A phenylalanine juts from a helix of the target, the receiver domain of a signal transduction response regulator from Pirellulaceae. Aliphatic side chains continue along that helix, aspartates sit at its start, and a neighbouring loop runs into another helix to complete the site. The binder is a 63-residue minibinder that lays two helices against this surface.

Target sequence: MSSKFEVLSAEDDPDIQFAIEIVLTQAGYGVTKVSNGRELLHVAGATRPDMILLDLRMPIVSGQEALAILKEDVATESIPVVVLSASPGDCASMLDQGADFFFSKPFESQALLDAVDACKNKSDFH

Starting design: PLTREDAEQILDLLGQIFPTIGAREKELKERGGEAAAEELEELKEIRERASALRDRIRREMQQ

Predicted starting complex, target first:
């Protein structure tokens, strides 16, 4: 049984999280949901998702702090990360910290799907 | 409270969801069977929740 491409989605707003989940699952991707940066770090290490979708605005551990930790840890540094932010000014910093893609809110659903597909294709080619 | 950017994001995502669900529902109704009926019930719940969310966001944005 081949496994789905699994996306770990970190978003503290349950309405955004629901909408993202449905867009991704209807496109054929698996989705695991977390609502804060501490939970993200724990689940990413435990499950090793195929990619992470990371909203920067989260309580407890911010998305920026979580990204830094993910990319400093050999266990998770290779997991592609797509960053979502309400602030376009974060783009250069997040890419410098190792994010694979960056989207400012609001972004188009197709752009998100294209980025996830690009992450999947990167994992297929080495 | 919900920011305008988040509200716009939700409405854009929901705009993608409804046509996709509708097309899937049509396919499943034509196919039939127990597995199709189970998936149709799941899609109905998703559609109901998505519709309620869209209506709530629209009301909040009108204020």
């Amino acid at each position: 049984m081949s496994s789905k491409f699994e996306v770990l989605s970190a978003e503290d707003d349950p309405d955004i999280q629901f909408a993202i989940e449905i867009v991704l699952t209807q496109a054929g991707y698996g989705v695991t949901k977390v609502s804060n940066g501490r939970e993200l770090l724990h689940v990413a290490g435990a499950t090793r998702p195929d990619m992470i979708l990371l909203d920067l605005r989260m309580p407890i551990v911010s998305g920026q702090e979580a990204l830094a930790i993910l990319k400093e840890d050999v266990a998770t540094e290779s997991i592609p990360v797509v960053v979502l932010s309400a602030s376009p000014g974060d783009c250069a910093s997040m890419l410098d910290q190792g994010a694979d893609f960056f989207f400012s809110k609001p972004f188009e659903s197709q752009a998100l799907l294209d980025a996830v597909d690009a992450c999947k294709n990167k994992s297929d080619f080495h | 409270p919900l920011t305008r950017e988040d509200a716009e994001q939700i409405l854009d995502l929901l705009g993608q969801i409804f046509p996709t669900i509708g097309a899937r529902e049509k396919e499943l109704k034509e196919r039939g069977g127990e597995a199709a009926a189970e998936e149709l019930e799941e899609l109905k719940e998703i559609r109901e929740r998505a519709s309620a969310l869209r209506d709530r966001i629209r009301r909040e944005m009108q204020q």

All structures and outcomes here are computed predictions, and none has been tested at the bench. Each candidate makes one swap in the best design so far and is compared with it.

The first candidate is A50I, in the binder's second helix, where the alanine rests against the target's F18. The predicted effect is negative. The isoleucine still touches F18, while in the first helix the binder's I17 loses contact with the target's A19 and its Q16 gains a hydrogen bond to the target's S109. A bulky, branched side chain may be too much for this space and nudge the binder out of position. The alanine stays.

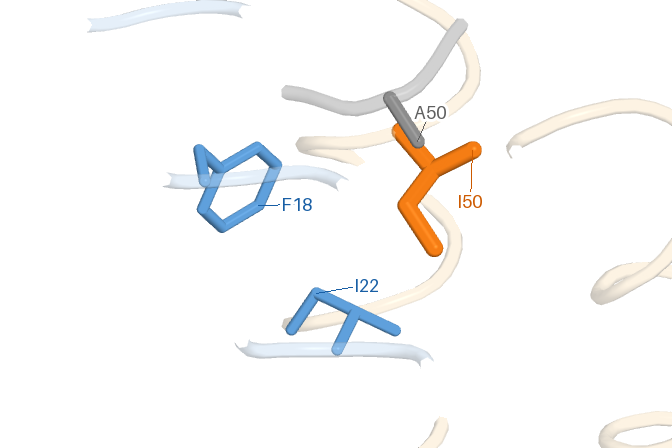
A50I beside the target's F18 and I22, with the old side chain in gray, the new one in orange and target residues in blue. The close-ups each come from a single predicted structure, whose polar contacts are dashed; the description keeps to bonds found in a majority of the models.

Q16M changes a glutamine in the binder's first helix that lies against the target's S109. This candidate is predicted to bind more tightly. Methionine keeps that contact and extends to the target's Q110 and L113. Nearby, the binder's L13 trades its packing on S109 for a backbone hydrogen bond, and its E5 settles against the target's K105. A flexible, nonpolar side chain probably suits the leucine surface better than an amide does. Q16M is carried forward.

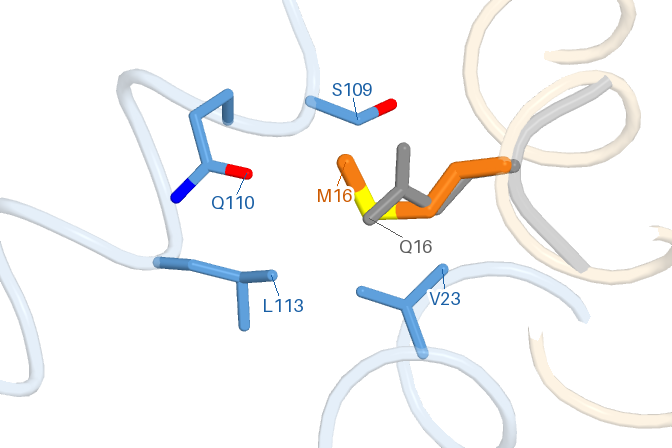
Q16M with the target's V23, S109, Q110 and L113.

One turn along the same helix, T20M replaces a threonine that touches the target's Q26. The swap is predicted to improve binding. The methionine spans the target's V23, Q26 and A27, and the binder's E5 also picks up the target's P106. The likely gain is reach, since the longer side chain covers nonpolar surface that the short threonine leaves open. The best design so far now carries Q16M/T20M.

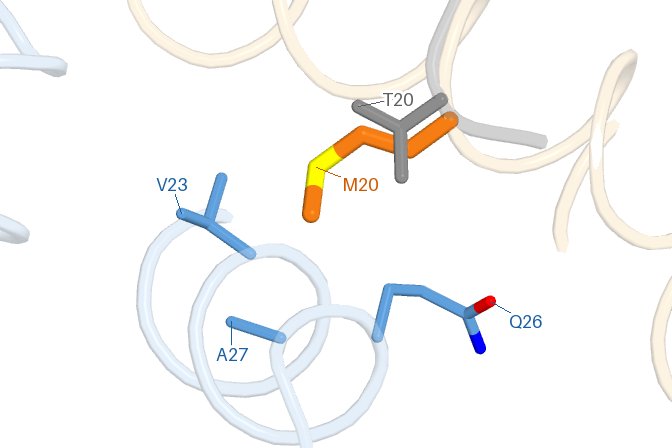
T20M with the target's V23, Q26 and A27.

R49N is in the binder's second helix, where the arginine lies along the target's F18. Weaker binding is predicted. Asparagine also touches F18, so the contacts alone do not explain the drop. Arginine may cover the ring better with its long chain and flat, charged tip, and asparagine is generally less comfortable in a helix. R49 is retained.

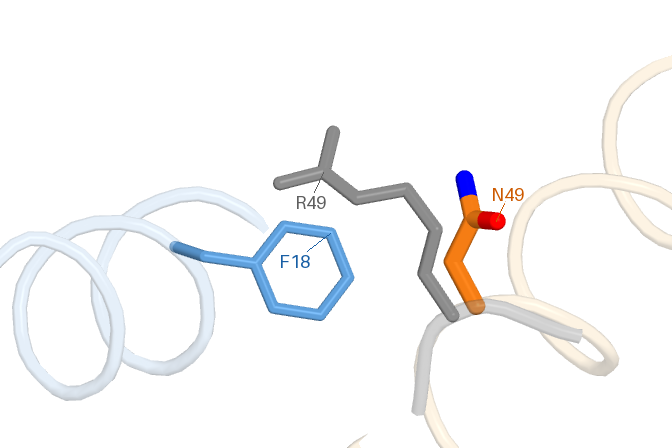
R49N next to the target's F18.

The next candidate, S51I, alters a serine of the second helix that has no lasting contact with the target. Predicted binding is essentially unchanged. The isoleucine makes no steady contact either, although the binder's I46 now touches the target's F18. Extra nonpolar bulk seems to offer little where it has no partner, and the swap is not kept.

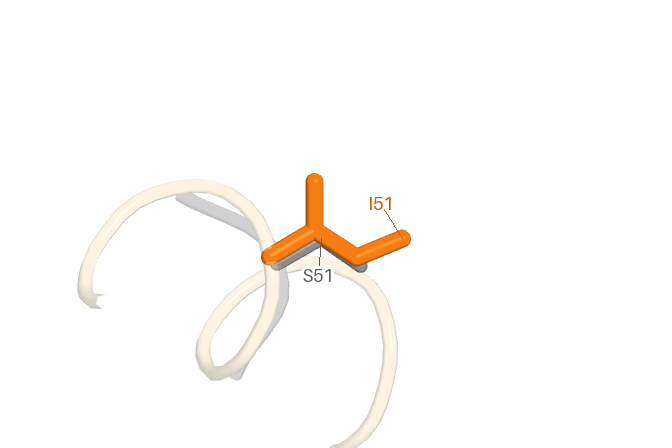
S51I, with no target residue near enough to be drawn.

T3S trims a threonine in the loop at the binder's N-terminus, a residue without a stable partner on the target. The predicted effect is neutral. Serine also stays free of the target, and because it preserves the hydroxyl and gives up only a methyl group, it probably disturbs little. The design keeps T3.

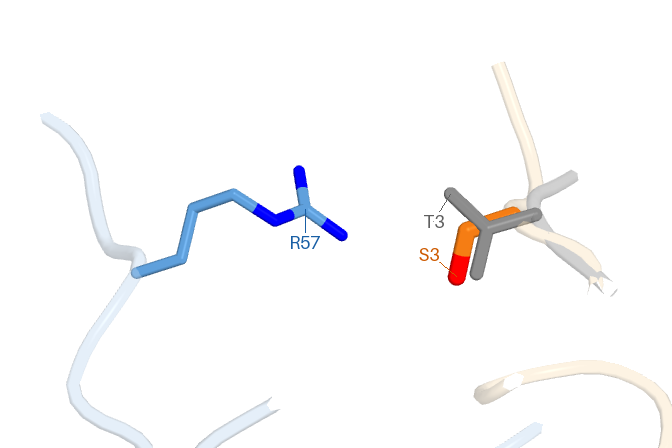
T3S and the target's R57.

With E38V, a glutamate in the second helix that lies clear of the interface becomes valine. The candidate is predicted to bind about as well as the best design so far. Valine likewise finds no target residue, which suggests that the charge at this position matters little to the interaction. The glutamate remains.

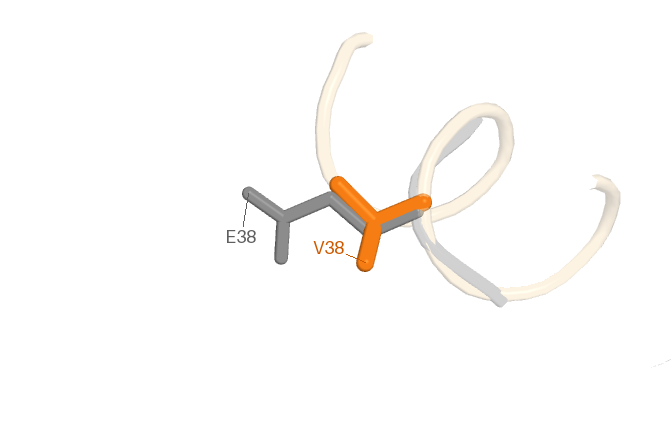
E38V, with no target residue within drawing range.

I17D changes a first-helix isoleucine that nestles among the target's A19, I22 and V23. The predicted effect is strongly negative. Aspartate holds none of these contacts, and the rest of the helix rearranges. The binder's D6 loses its salt bridge to the target's K105, its D12 loses a hydrogen bond to the backbone of the target's S109, and its E5 leaves the target's P106. New contacts form from the binder's Q9, D12 and L13 to the target's I16, E108 and F107, respectively, but evidently do not compensate. A carboxylate is costly to strip of water, and this nonpolar patch probably offers it nothing in return. I17 stays.

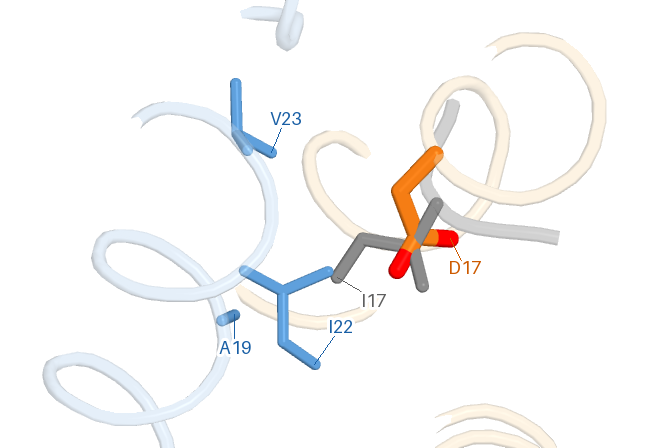
I17D with the target's A19, I22 and V23.

In Q9I, the outgoing first-helix glutamine lies against the target's F107 and hydrogen-bonds to its backbone. The swap is predicted to impair binding. Isoleucine touches the target's K105, P106 and F107, and the binder's L13 regains its packing on the target's S109, but the hydrogen bond to F107 is gone. Broader packing apparently cannot make up for leaving a backbone group of the loop without its partner. The glutamine is kept.

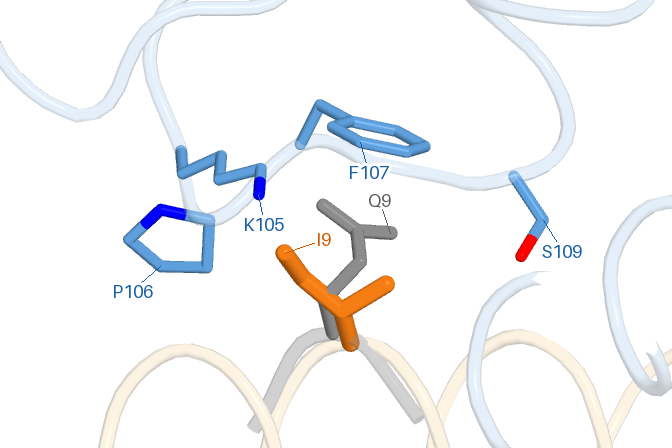
Q9I with the target's K105, P106, F107 and S109.

E5P falls near the start of the first helix, where the glutamate leans on the target's K105 and P106. Predicted binding hardly moves. Proline keeps the contact with K105 and lets go of P106. The first turn of a helix usually tolerates proline, and the lost contact seems to be a minor one. The swap is not adopted.

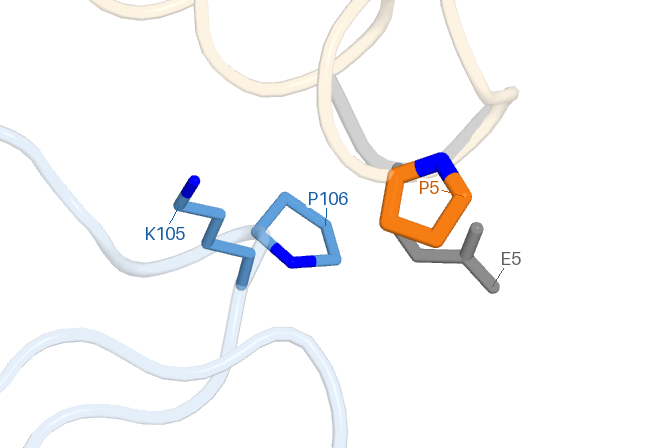
E5P beside the target's K105 and P106.

L53R replaces a second-helix leucine that sits against the target's D15 and F18. This candidate is predicted to bind much more weakly. The arginine forms a salt bridge with D15 and still touches F18. Across the interface, however, the binder's E5 loses the target's K105, and its L13 shifts from the target's V23 toward S109. Leucine probably provides a compact nonpolar fit that a long, charged side chain upsets, and the new ion pair does not cover that cost. L53 remains.

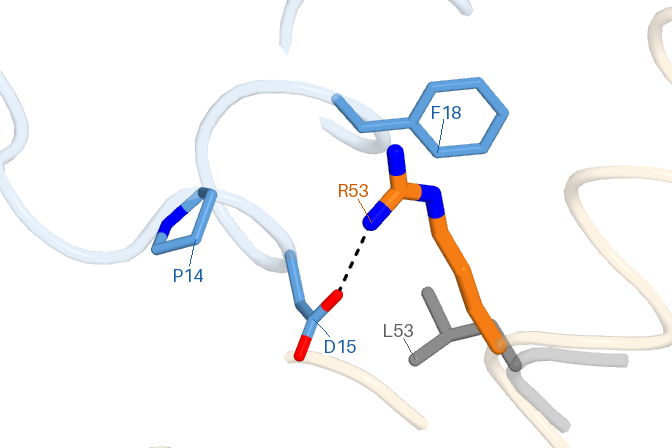
L53R with the target's P14, D15 and F18.

M16Y returns to the first-helix methionine that contacts the target's S109, Q110 and L113. The predicted effect is negative. Tyrosine reaches the same residues and adds a hydrogen bond to Q110, but the backbone hydrogen bond between the binder's L13 and the target's S109 disappears. The rigid ring may hold the helix slightly away from the target. Taken with the earlier glutamine, this suggests that the position prefers a side chain that is both nonpolar and pliable, and M16 stays.

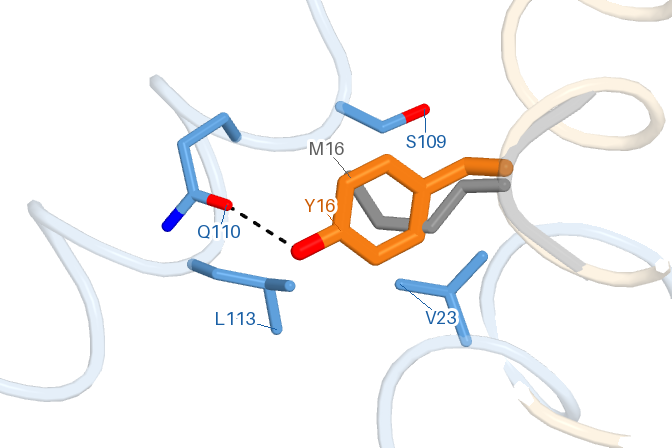
M16Y with the target's V23, S109, Q110 and L113.

R56A shortens a second-helix arginine that forms a salt bridge with the target's D15. Binding is predicted to weaken. Alanine has no steady contact with the target and nothing else shifts, so the lost charge pair is the most likely cause. The arginine is retained.

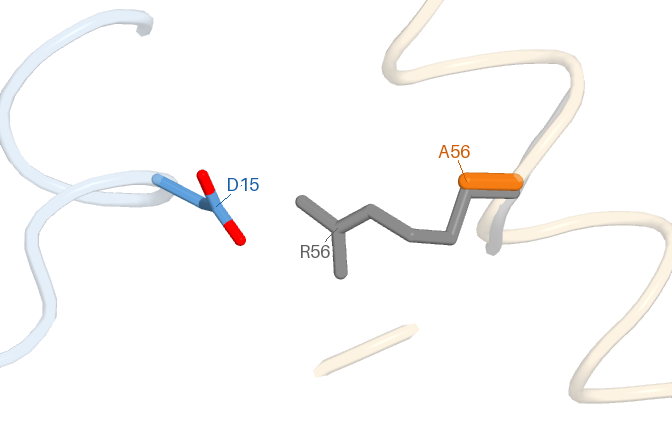
R56A and the target's D15.

L2R is in the binder's N-terminal loop, where the leucine only grazes the target's D13. The predicted effect is positive. Arginine forms salt bridges with the target's D13 and D15 and also lies against D15. It probably helps by bringing positive charge to an acidic spot that the binder's own D6 also approaches. Unlike the arginine at binder position 53, it reaches D15 without displacing a well-packed leucine. The best design so far becomes L2R/Q16M/T20M.

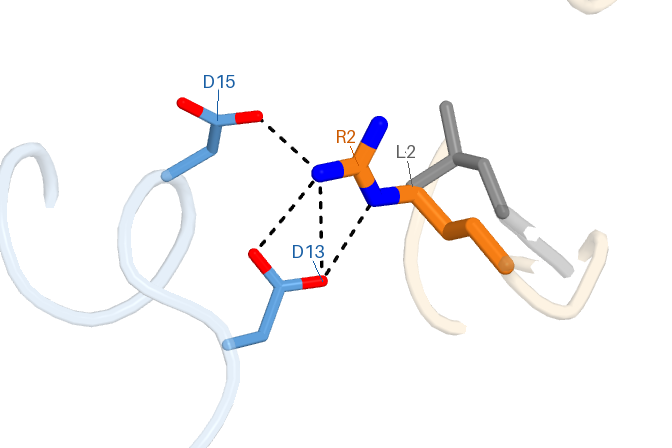
L2R with the target's D13 and D15.

A50S revisits the second-helix alanine, which in the present design just brushes the target's F18. No real change in binding is predicted. Serine makes the same faint contact. Together with the isoleucine result, this suggests that small size matters more here than polarity. The design keeps A50.

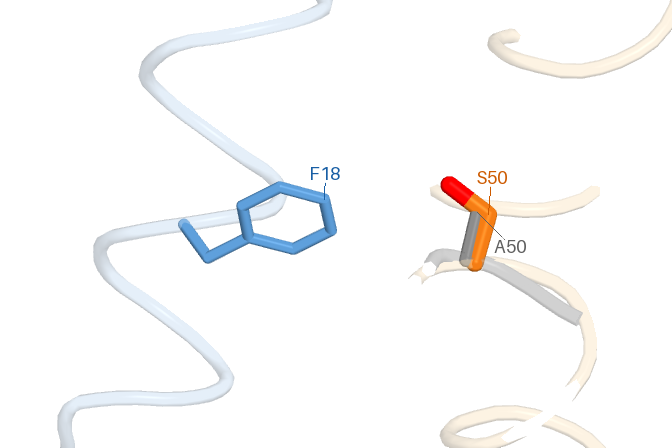
A50S next to the target's F18.

K44A removes a second-helix lysine that makes no persistent contact with the target. The prediction stays level with the best design so far. Alanine does not engage the target either, so this position probably contributes little to the interface. The swap is left out.

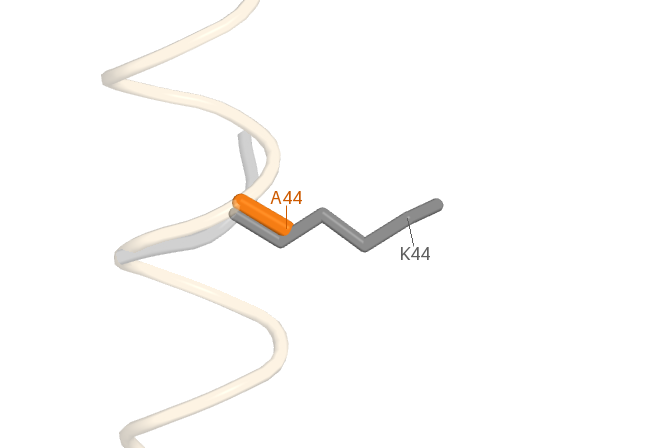
K44A, with no target residue close enough to show.

The best design overall carries L2R/Q16M/T20M. It is predicted to bind much more tightly than the starting design, and its interface is modelled with confidence.

Final design: PRTREDAEQILDLLGMIFPMIGAREKELKERGGEAAAEELEELKEIRERASALRDRIRREMQQ

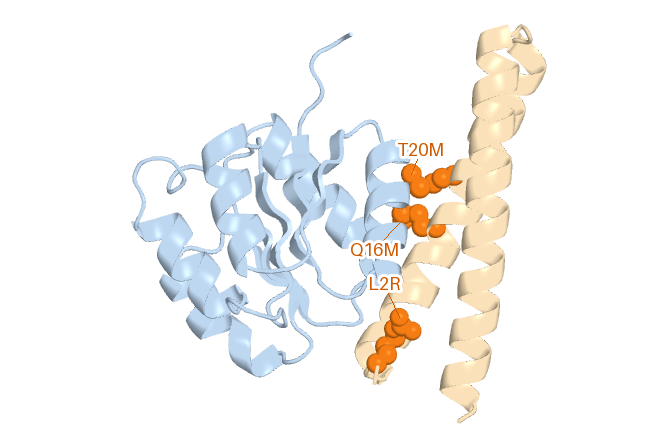
The whole final complex, with the target in pale blue, the binder in pale orange and the side chains that differ from the start as orange spheres.

For this target, the predictions favor a nonpolar core with polar partners around its edge. Binder position 17 needs a hydrophobic side chain such as isoleucine against the target's A19, I22 and V23, with the binder's I10 and L13 packing alongside. Methionines at binder positions 16 and 20 extend that core to the target's L113 and A27. Around the target's F18, the preferred binder residues are leucine at 53, arginine at 49 and something small at 50. At the edge, arginines at binder positions 2 and 56 pair with the target's acidic D13/D15 patch, and glutamine at 9 hydrogen-bonds to the backbone of the target's F107. The binder's D6 also pairs with the target's R57 and K105, though no candidate tests it.

The predictions argue most strongly against putting a charge at binder positions 17 or 53, even where a salt bridge can form. They also disfavor a rigid ring at 16, branched bulk at 50, shortened side chains at 49 or 56, and trading the hydrogen bond at 9 for more packing. The swaps tried at binder positions 3, 5, 38, 44 and 51, at the fringe of the interface or away from it, make little predicted difference.